A phenylalanine on a loop is the landmark of this binding site on the target, cellular retinoic acid-binding protein 1 from Clupeocephala. Beside it lies a largely nonpolar helical surface carrying a second phenylalanine.

Target sequence: MVDAFCGTWKLVDSQNFDEYMKALGVGFATRQVGNVTKPTVVIEQDGDKVVLKTQSTFRNTEVSAKLGEEFDETTPDDRHVKSTFSMEGDTFVQVQKWDGKETKFVREIKDGKLVATVTFEGVQAVRIYEKA

Starting minibinder, 77 residues: PSPEEEEEALKKLLEIFKEMSDKMEIEELIKLAVIMMKRLGFSEEEIEEVKRRIRRNKRRGAKYAARLIERKRRARQ

Here is the predicted structure of the unmutated complex.
Amino acid sequence: MVDAFCGTWKLVDSQNFDEYMKALGVGFATRQVGNVTKPTVVIEQDGDKVVLKTQSTFRNTEVSAKLGEEFDETTPDDRHVKSTFSMEGDTFVQVQKWDGKETKFVREIKDGKLVATVTFEGVQAVRIYEKA
Amino acid sequence: PSPEEEEEALKKLLEIFKEMSDKMEIEELIKLAVIMMKRLGFSEEEIEEVKRRIRRNKRRGAKYAARLIERKRRARQ
Repeated sequence: MVDAFCGTWKLVDSQNFDEYMKALGVGFATRQVGNVTKPTVVIEQDGDKVVLKTQSTFRNTEVSAKLGEEFDETTPDDRHVKSTFSMEGDTFVQVQKWDGKETKFVREIKDGKLVATVTFEGVQAVRIYEKA
Repeated sequence: PSPEEEEEALKKLLEIFKEMSDKMEIEELIKLAVIMMKRLGFSEEEIEEVKRRIRRNKRRGAKYAARLIERKRRARQ
């Protein structure tokens, strides 16, 4: 149930994110922006849709979609992907697909914190957010 | 994000820009400069001048950009 994920979450820890971005093919400038910013993630429900906003120093994004329903997304690193939100047990999962490739975001609540594990071709990063 | 968080991010990006400028491809160096300049409120004319200088001479253009960005950043403190 997405309710546990709803709220405003501030990044407090990030592990291996540069290597994940490198694996995705993200350019140096965009990686440095990612490395130095501490975004706020806002997760909300709007009827049967999940709204996910990412607010940072240099970029804000917002997506809204029903669980299980594929949607188009342009990522901060300018990939044009097909995304899907789902619940897998107690985890809030997002899969992005483009050009025969896939990256997966597994979000879970641990000790009142939002833990996002992002994986691309075996390269994994962990980003931890606290409730703001 | 807070003004303190913005200042910290800009300071870190500028340090990276200065340290890595000789090793970066010109278009990535320009991209990083433009990101900082837009956030700091430089005009499009000022941004285009920096692009032109970096494309003409990467080392000298990067030094020019770094001075402008540093001055504007400090003026906002």

The binder's first two helices cover the target's loop residue Phe58 and its helical residues Phe28, Ala29, Gln32, Val33 and Val36. All structures and shifts in binding here come from computation, not experiment. Mutations are always in the binder. Each variant is built on and compared with the baseline, the best design so far, and its mutations are kept only if it ranks higher.

## Variant 1

Q: What do Leu10His, Glu28Leu and Lys31Gln do to the starting design?

A: They bring a large predicted loss. The pose changes: His10 leaves target Phe58, while Leu28 and Gln31 move to target Val36. Leucine cannot reproduce the glutamate's hydrogen bonds to the backbone of target Phe28 and Ala29, which may have anchored helix 2.

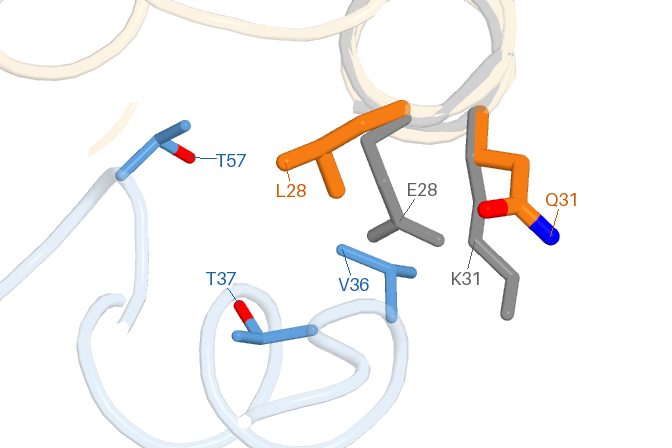
Glu28Leu and Lys31Gln near target Val36, Thr37 and Thr57 (blue), with old side chains gray, new ones orange and the old binder overlaid on the new pose. These views use one predicted model apiece and draw its polar contacts as dashes; a bond that most other predictions lack is treated as absent in the text.

## Variant 2

Q: How do Glu5Asn, Leu13Phe and Ile16Thr fare in helix 1?

A: Predicted binding is reduced. Neutral Asn5 loses the salt bridge to target Lys10. In an altered pose, Phe13 trades target Val33, Val36 and Phe58 for Phe28 and Ala29, and the smaller, polar Thr16 only grazes the target.

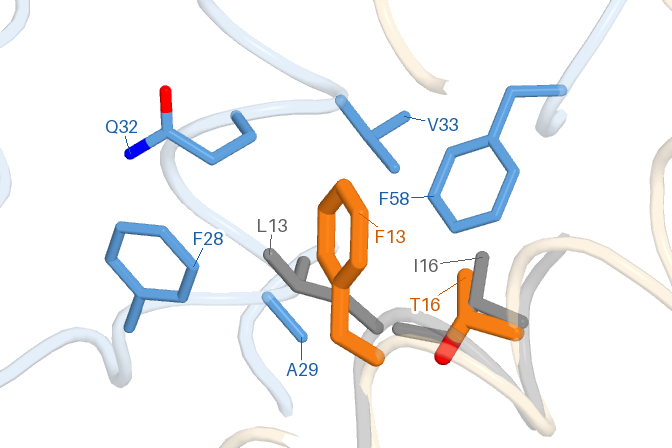
Leu13Phe and Ile16Thr near target Phe28, Ala29 and Gln32, with the old binder overlaid on the new pose.

## Variant 3

Q: Where does a variant with Met20Pro, Arg39Phe and Arg60Lys rank?

A: It ranks lower. Pro20 gives up methionine's contact with target Phe28 and may distort helix 1, since proline lacks a backbone hydrogen-bond donor. Phe39 touches target Thr57 as well as Phe58, while position 60 stays off the interface.

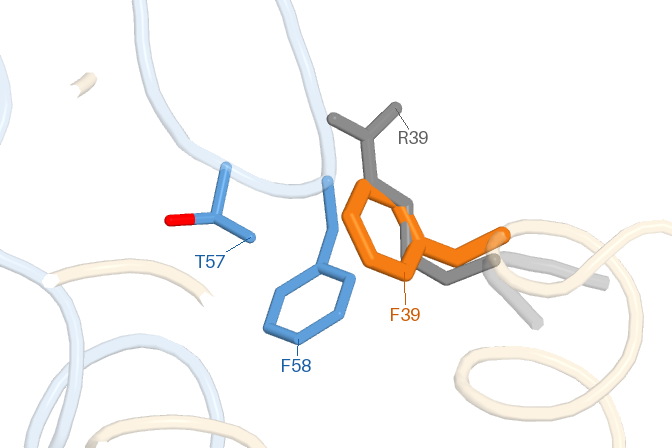
Arg39Phe beside target Thr57 and Phe58.

## Variant 4

Q: What follows from Leu13Met, Lys31Asn and Arg39Met?

A: The predicted loss is large, and no reliable pose emerges. In the baseline, Leu13 sits among target Gln32, Val33, Val36 and Phe58. Flexible methionine may fit there less snugly, but its effect cannot be separated from the two helix 2 mutations.

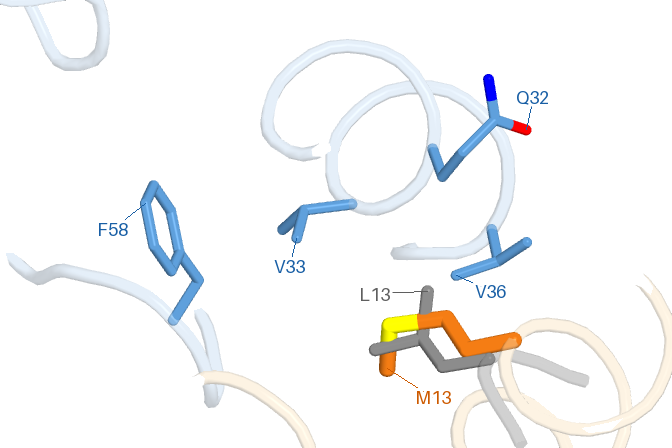
Leu13Met with target Gln32, Val33, Val36 and Phe58.

## Variant 5

Q: How do Ser2Asn, Met24Leu and Arg39Phe compare with the baseline?

A: They give a predicted gain, and all three enter the baseline. Phe39 in helix 2 lies against target Thr57 and Phe58, where a nonpolar ring may suit better than charged arginine. Loop residue Leu24 keeps the contact with target Phe28, and Asn2 has no lasting partner. Arg39Phe also appears in variant 3, so its companions evidently matter.

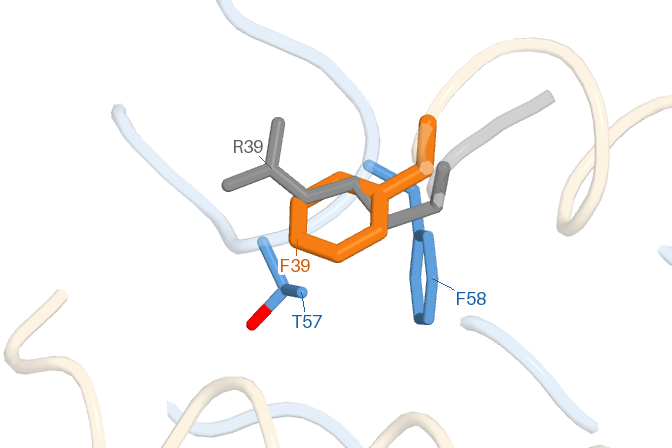
Arg39Phe next to target Thr57 and Phe58.

## Variant 6

Q: What is the effect of Ala9Leu, Leu10Thr and Ile35Val?

A: Predicted binding is sharply reduced. All three positions lose touch with target Phe58, as does binder Leu13. Extra bulk at position 9 and shorter side chains at 10 and 35 plausibly dismantle the nonpolar enclosure around that ring.

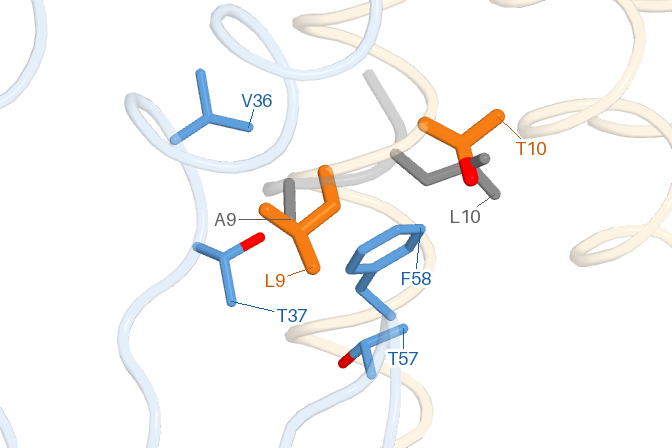
Ala9Leu and Leu10Thr with target Val36, Thr57 and Phe58.

## Variant 7

Q: What happens with Pro1Asn, Glu5Trp and Lys12Tyr?

A: The variant ranks far lower and cannot be placed with confidence. In the baseline, Pro1 rests on target Ser56 and Thr57, Glu5 pairs with target Lys10, and Lys12 lies against target Val36. Tryptophan cannot form that salt bridge, which may contribute.

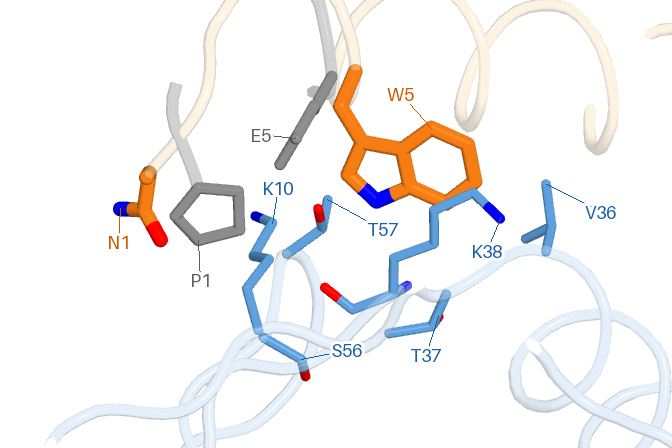
Glu5Trp and Pro1Asn with target Lys10, Ser56 and Thr57.

## Variant 8

Q: How does the binder respond to Pro1Asn, Leu13Asn and Phe39Thr?

A: A large predicted loss results, leaving the pose uncertain. Leu13 and Phe39 both cover target Phe58 in the baseline, and their smaller, polar replacements probably match that hydrophobic surface poorly.

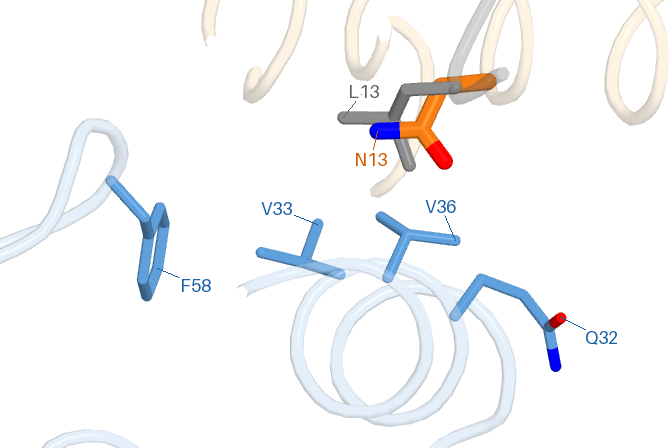
Leu13Asn with target Gln32, Val33, Val36 and Phe58.

## Variant 9

Q: What comes of the charge changes Glu5Arg, Leu24Lys and Glu28Gln?

A: They reduce predicted binding. The binder shifts, and Arg5 pairs with target Asp78 while sitting near the like-charged target Arg59. The bridge to target Lys10 is gone, and neither Lys24 nor Gln28 holds on to target Phe28, losses the new pairing apparently cannot offset.

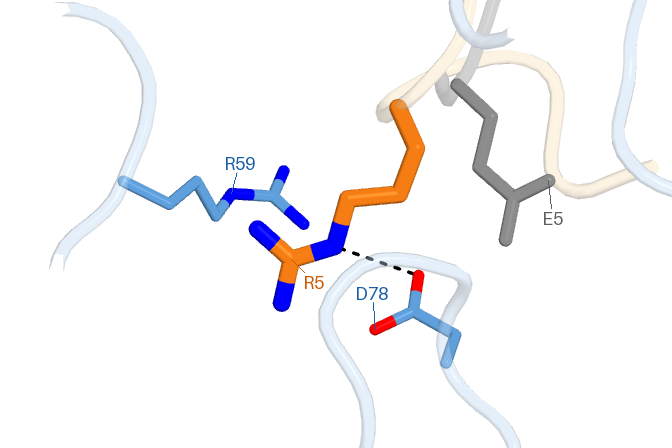
Glu5Arg near target Arg59 and Asp78, with the old binder overlaid on the new pose.

## Variant 10

Q: Where do Ala9Val, Phe17Leu and Phe39Tyr place the design?

A: It ranks lower, for reasons the contacts leave unclear. Val9 adds target Thr37 and Tyr39 keeps target Thr57 and Phe58, though binder Glu6 loses Thr57. Position 17 has no stable target contact, so any effect there may act through the binder's own fold.

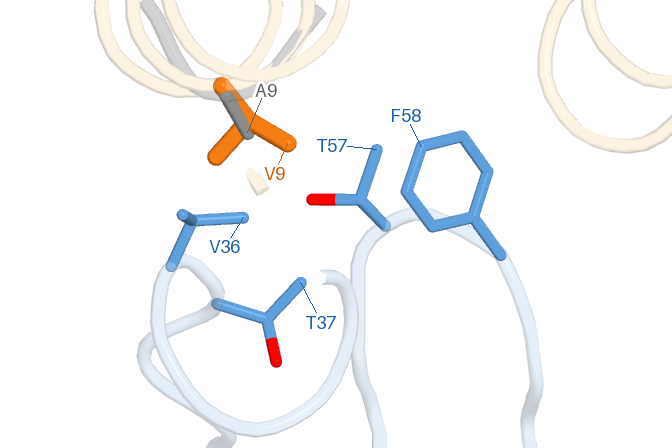
Ala9Val with target Val36, Thr37, Thr57 and Phe58.

## Variant 11

Q: What do Pro1Ala, Lys12Ile and Leu32Val produce?

A: They produce a large predicted loss. Ala1 only brushes the target, and binder Leu13 loses target Val33. Ile12 and Val32 keep their predecessors' partners, so contacts explain little of the drop. Both branch near the backbone, which may weaken their helices.

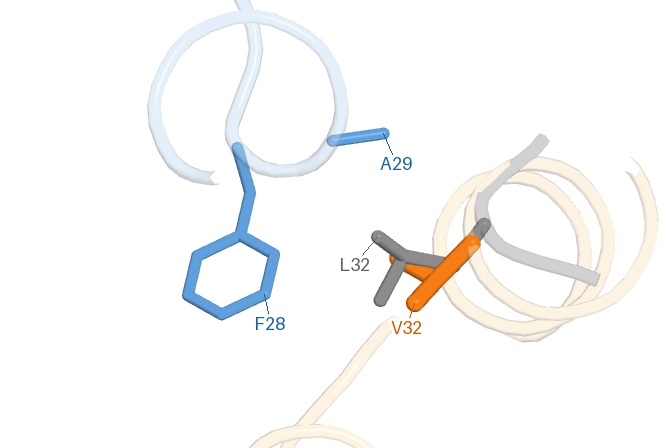
Leu32Val beside target Phe28 and Ala29.

## Variant 12

Q: How do Glu25Pro, Met36Ile and Phe39Ala fare?

A: Predicted binding is improved, and this variant becomes the baseline. Ala39 gives up target Thr57 but keeps Phe58. Binder Leu10 regains target Phe58, and Ile35 adds target Ala29. Pro25 in the loop and Ile36 in helix 2 make no lasting target contact. Together the three may let the helices settle better, though none is tested alone.

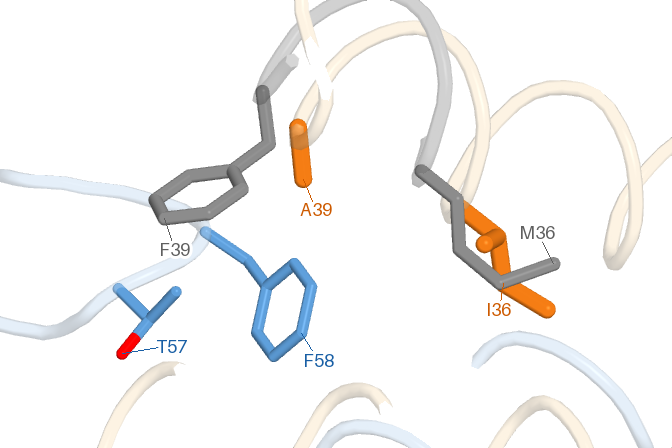
Phe39Ala and Met36Ile with target Thr57 and Phe58.

## Variant 13

Q: What follows from Glu6Lys, Leu13Phe and Leu24Phe?

A: The design ranks far lower. Each mutated position keeps its partners, but binder Ile16, Met20 and Ile35 lose target Gln32, Phe28 and Ala29, respectively. The larger rings may hold neighbouring side chains away from the target's helix.

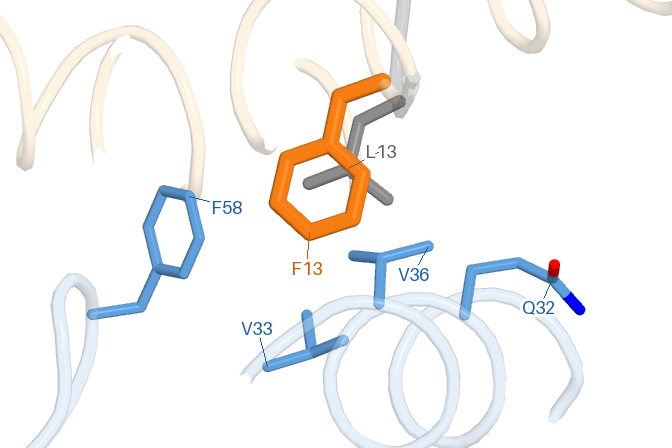
Leu13Phe among target Gln32, Val33, Val36 and Phe58.

## Variant 14

Q: What is the result of Lys12Val, Phe17Leu and Ala39Tyr?

A: Predicted binding is greatly reduced. Val12 still meets target Val36 and Tyr39 adds target Thr57, while binder Leu32 loses target Ala29. These modest shifts hardly explain the result. Leu17 and Tyr39 also occur together in variant 10, so either could be unfavorable.

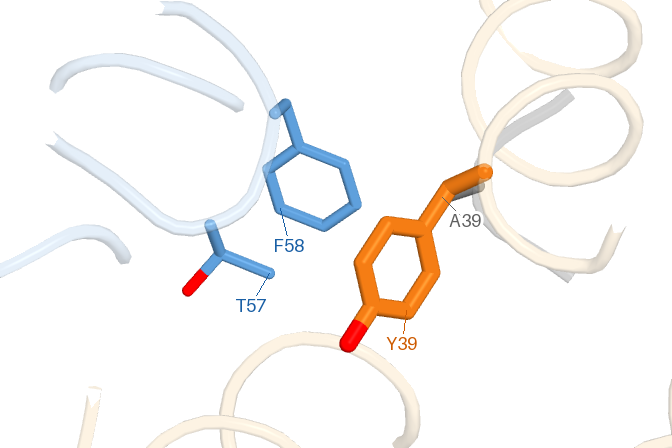
Ala39Tyr beside target Thr57 and Phe58.

## Variant 15

Q: What happens when Glu5Asp, Leu10Val and Ile16Val shorten three side chains?

A: Predicted binding is essentially unchanged, and the baseline stays. Asp5 preserves the salt bridge to target Lys10, and Val16 still meets target Phe28 and Gln32, although Val10 only skims target Phe58. Keeping each residue's chemical character may be what makes the trimming tolerable.

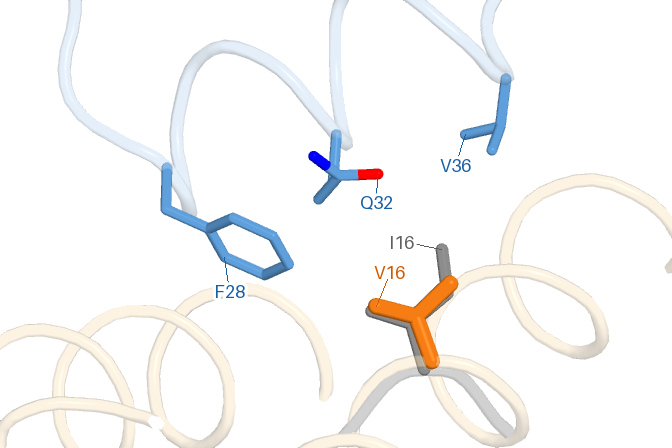
Ile16Val with target Phe28, Gln32 and Val36.

## Variant 16

Q: How do Pro1His, Ile35Met and Ala39Val rank?

A: They rank about level with the baseline and are not kept. His1 leaves target Ser56, Met35 exchanges target Phe58 for Thr30, and Val39 adds target Thr57. The new contacts may roughly balance those lost.

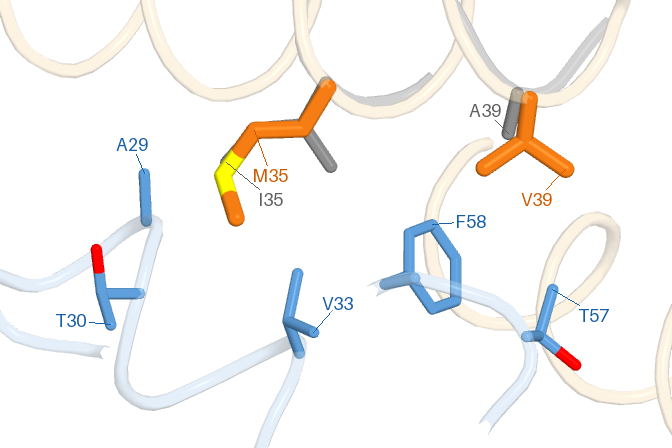
Ile35Met and Ala39Val with target Thr30, Val33, Thr57 and Phe58.

## Variant 17

Q: What do Glu6Tyr, Ala9Leu and Glu28Thr do?

A: They cause a large predicted loss. Tyr6 keeps target Thr57 and Leu9 touches more of the target, yet binder Ile35 loses target Phe58. Thr28 lacks the hydrogen bonds to the backbone of target Phe28 and Ala29, probably because it has neither glutamate's reach nor its charge.

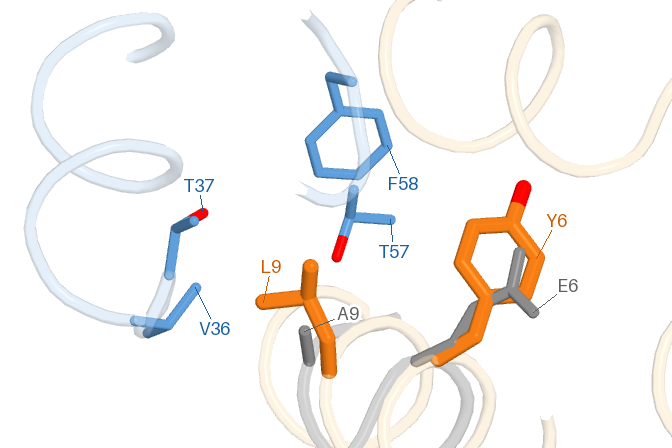
Ala9Leu and Glu6Tyr with target Val36, Thr57 and Phe58.

## Variant 18

Q: How does the design fare with Ala9Met, Leu13Val and Glu28Ile?

A: It ranks far lower, with no trustworthy pose. Baseline contacts suggest several causes: methionine may crowd target Phe58, valine may underfill leucine's place, and isoleucine's side chain cannot hydrogen-bond to the target backbone.

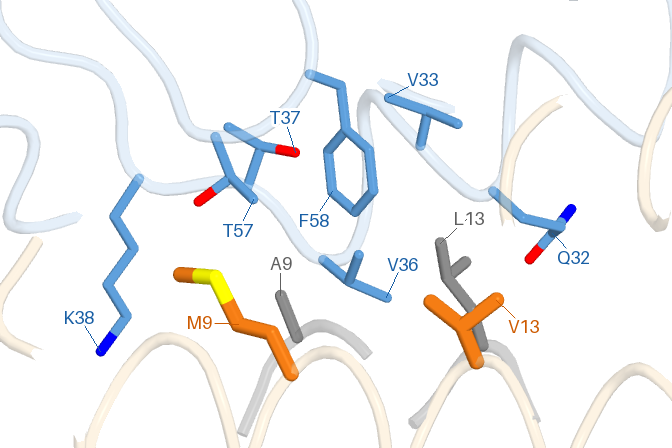
Leu13Val and Ala9Met near target Val33, Val36 and Phe58, with the variant overlaid on the earlier design's pose.

## Variant 19

Q: What is the effect of Glu6Asn, Leu13Tyr and Ile35Met?

A: Predicted binding is strongly reduced. Asn6 hydrogen-bonds to target Thr57 and Tyr13 to the backbone of target Ala29. However, Tyr13 loses target Val36, and both Met35 and binder Ala9 lose target Phe58. The added hydrogen bonds seem not to repay the disturbed nonpolar packing.

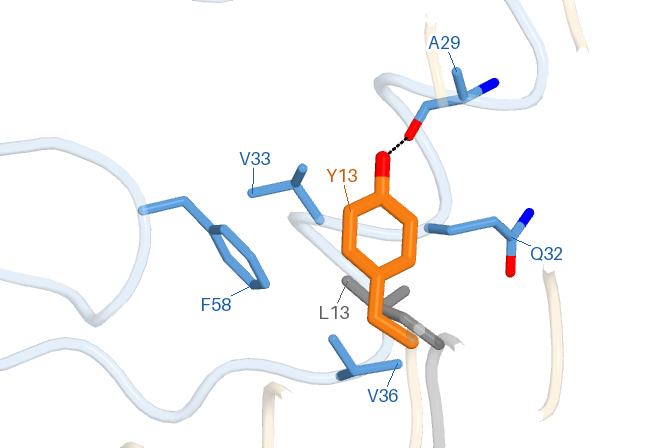
Leu13Tyr with target Ala29, Val33, Val36 and Phe58.

## The final design

The best design is variant 12, which ranks far higher than the start and has a confidently predicted interface. It carries Ser2Asn, Met24Leu, Glu25Pro, Met36Ile and Arg39Ala, the last by way of phenylalanine.

Final sequence: PNPEEEEEALKKLLEIFKEMSDKLPIEELIKLAVIIMKALGFSEEEIEEVKRRIRRNKRRGAKYAARLIERKRRARQ

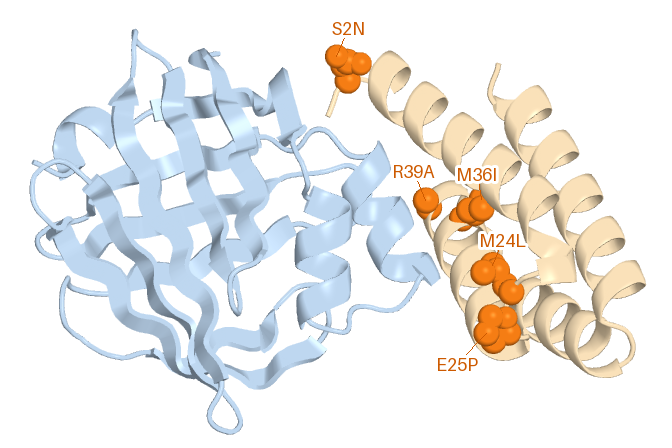
The final complex, with the target pale blue, the binder pale orange and side chains that differ from the start as orange spheres.

## What this target wants

Because mutations come in threes, lessons about single positions are inferences. The predictions favor a nonpolar face centred on binder Leu13, which spans target Gln32, Val33, Val36 and Phe58. A small Ala9 and aliphatic residues at 10 and 35 surround target Phe58, while hydrophobic residues at 16, 20 and 24 cover target Phe28. Position 39 needs no bulk: alanine, valine and phenylalanine all appear in variants that hold or improve their rank.

The predictions also favor two acidic anchors: Glu28 for the backbone of target Phe28 and Ala29, and glutamate or aspartate at 5 for target Lys10. They argue against replacing Leu13 or Glu28, enlarging Ala9, removing the charge at 5, replacing Lys12, placing proline at 20, or combining Leu17 with Tyr39.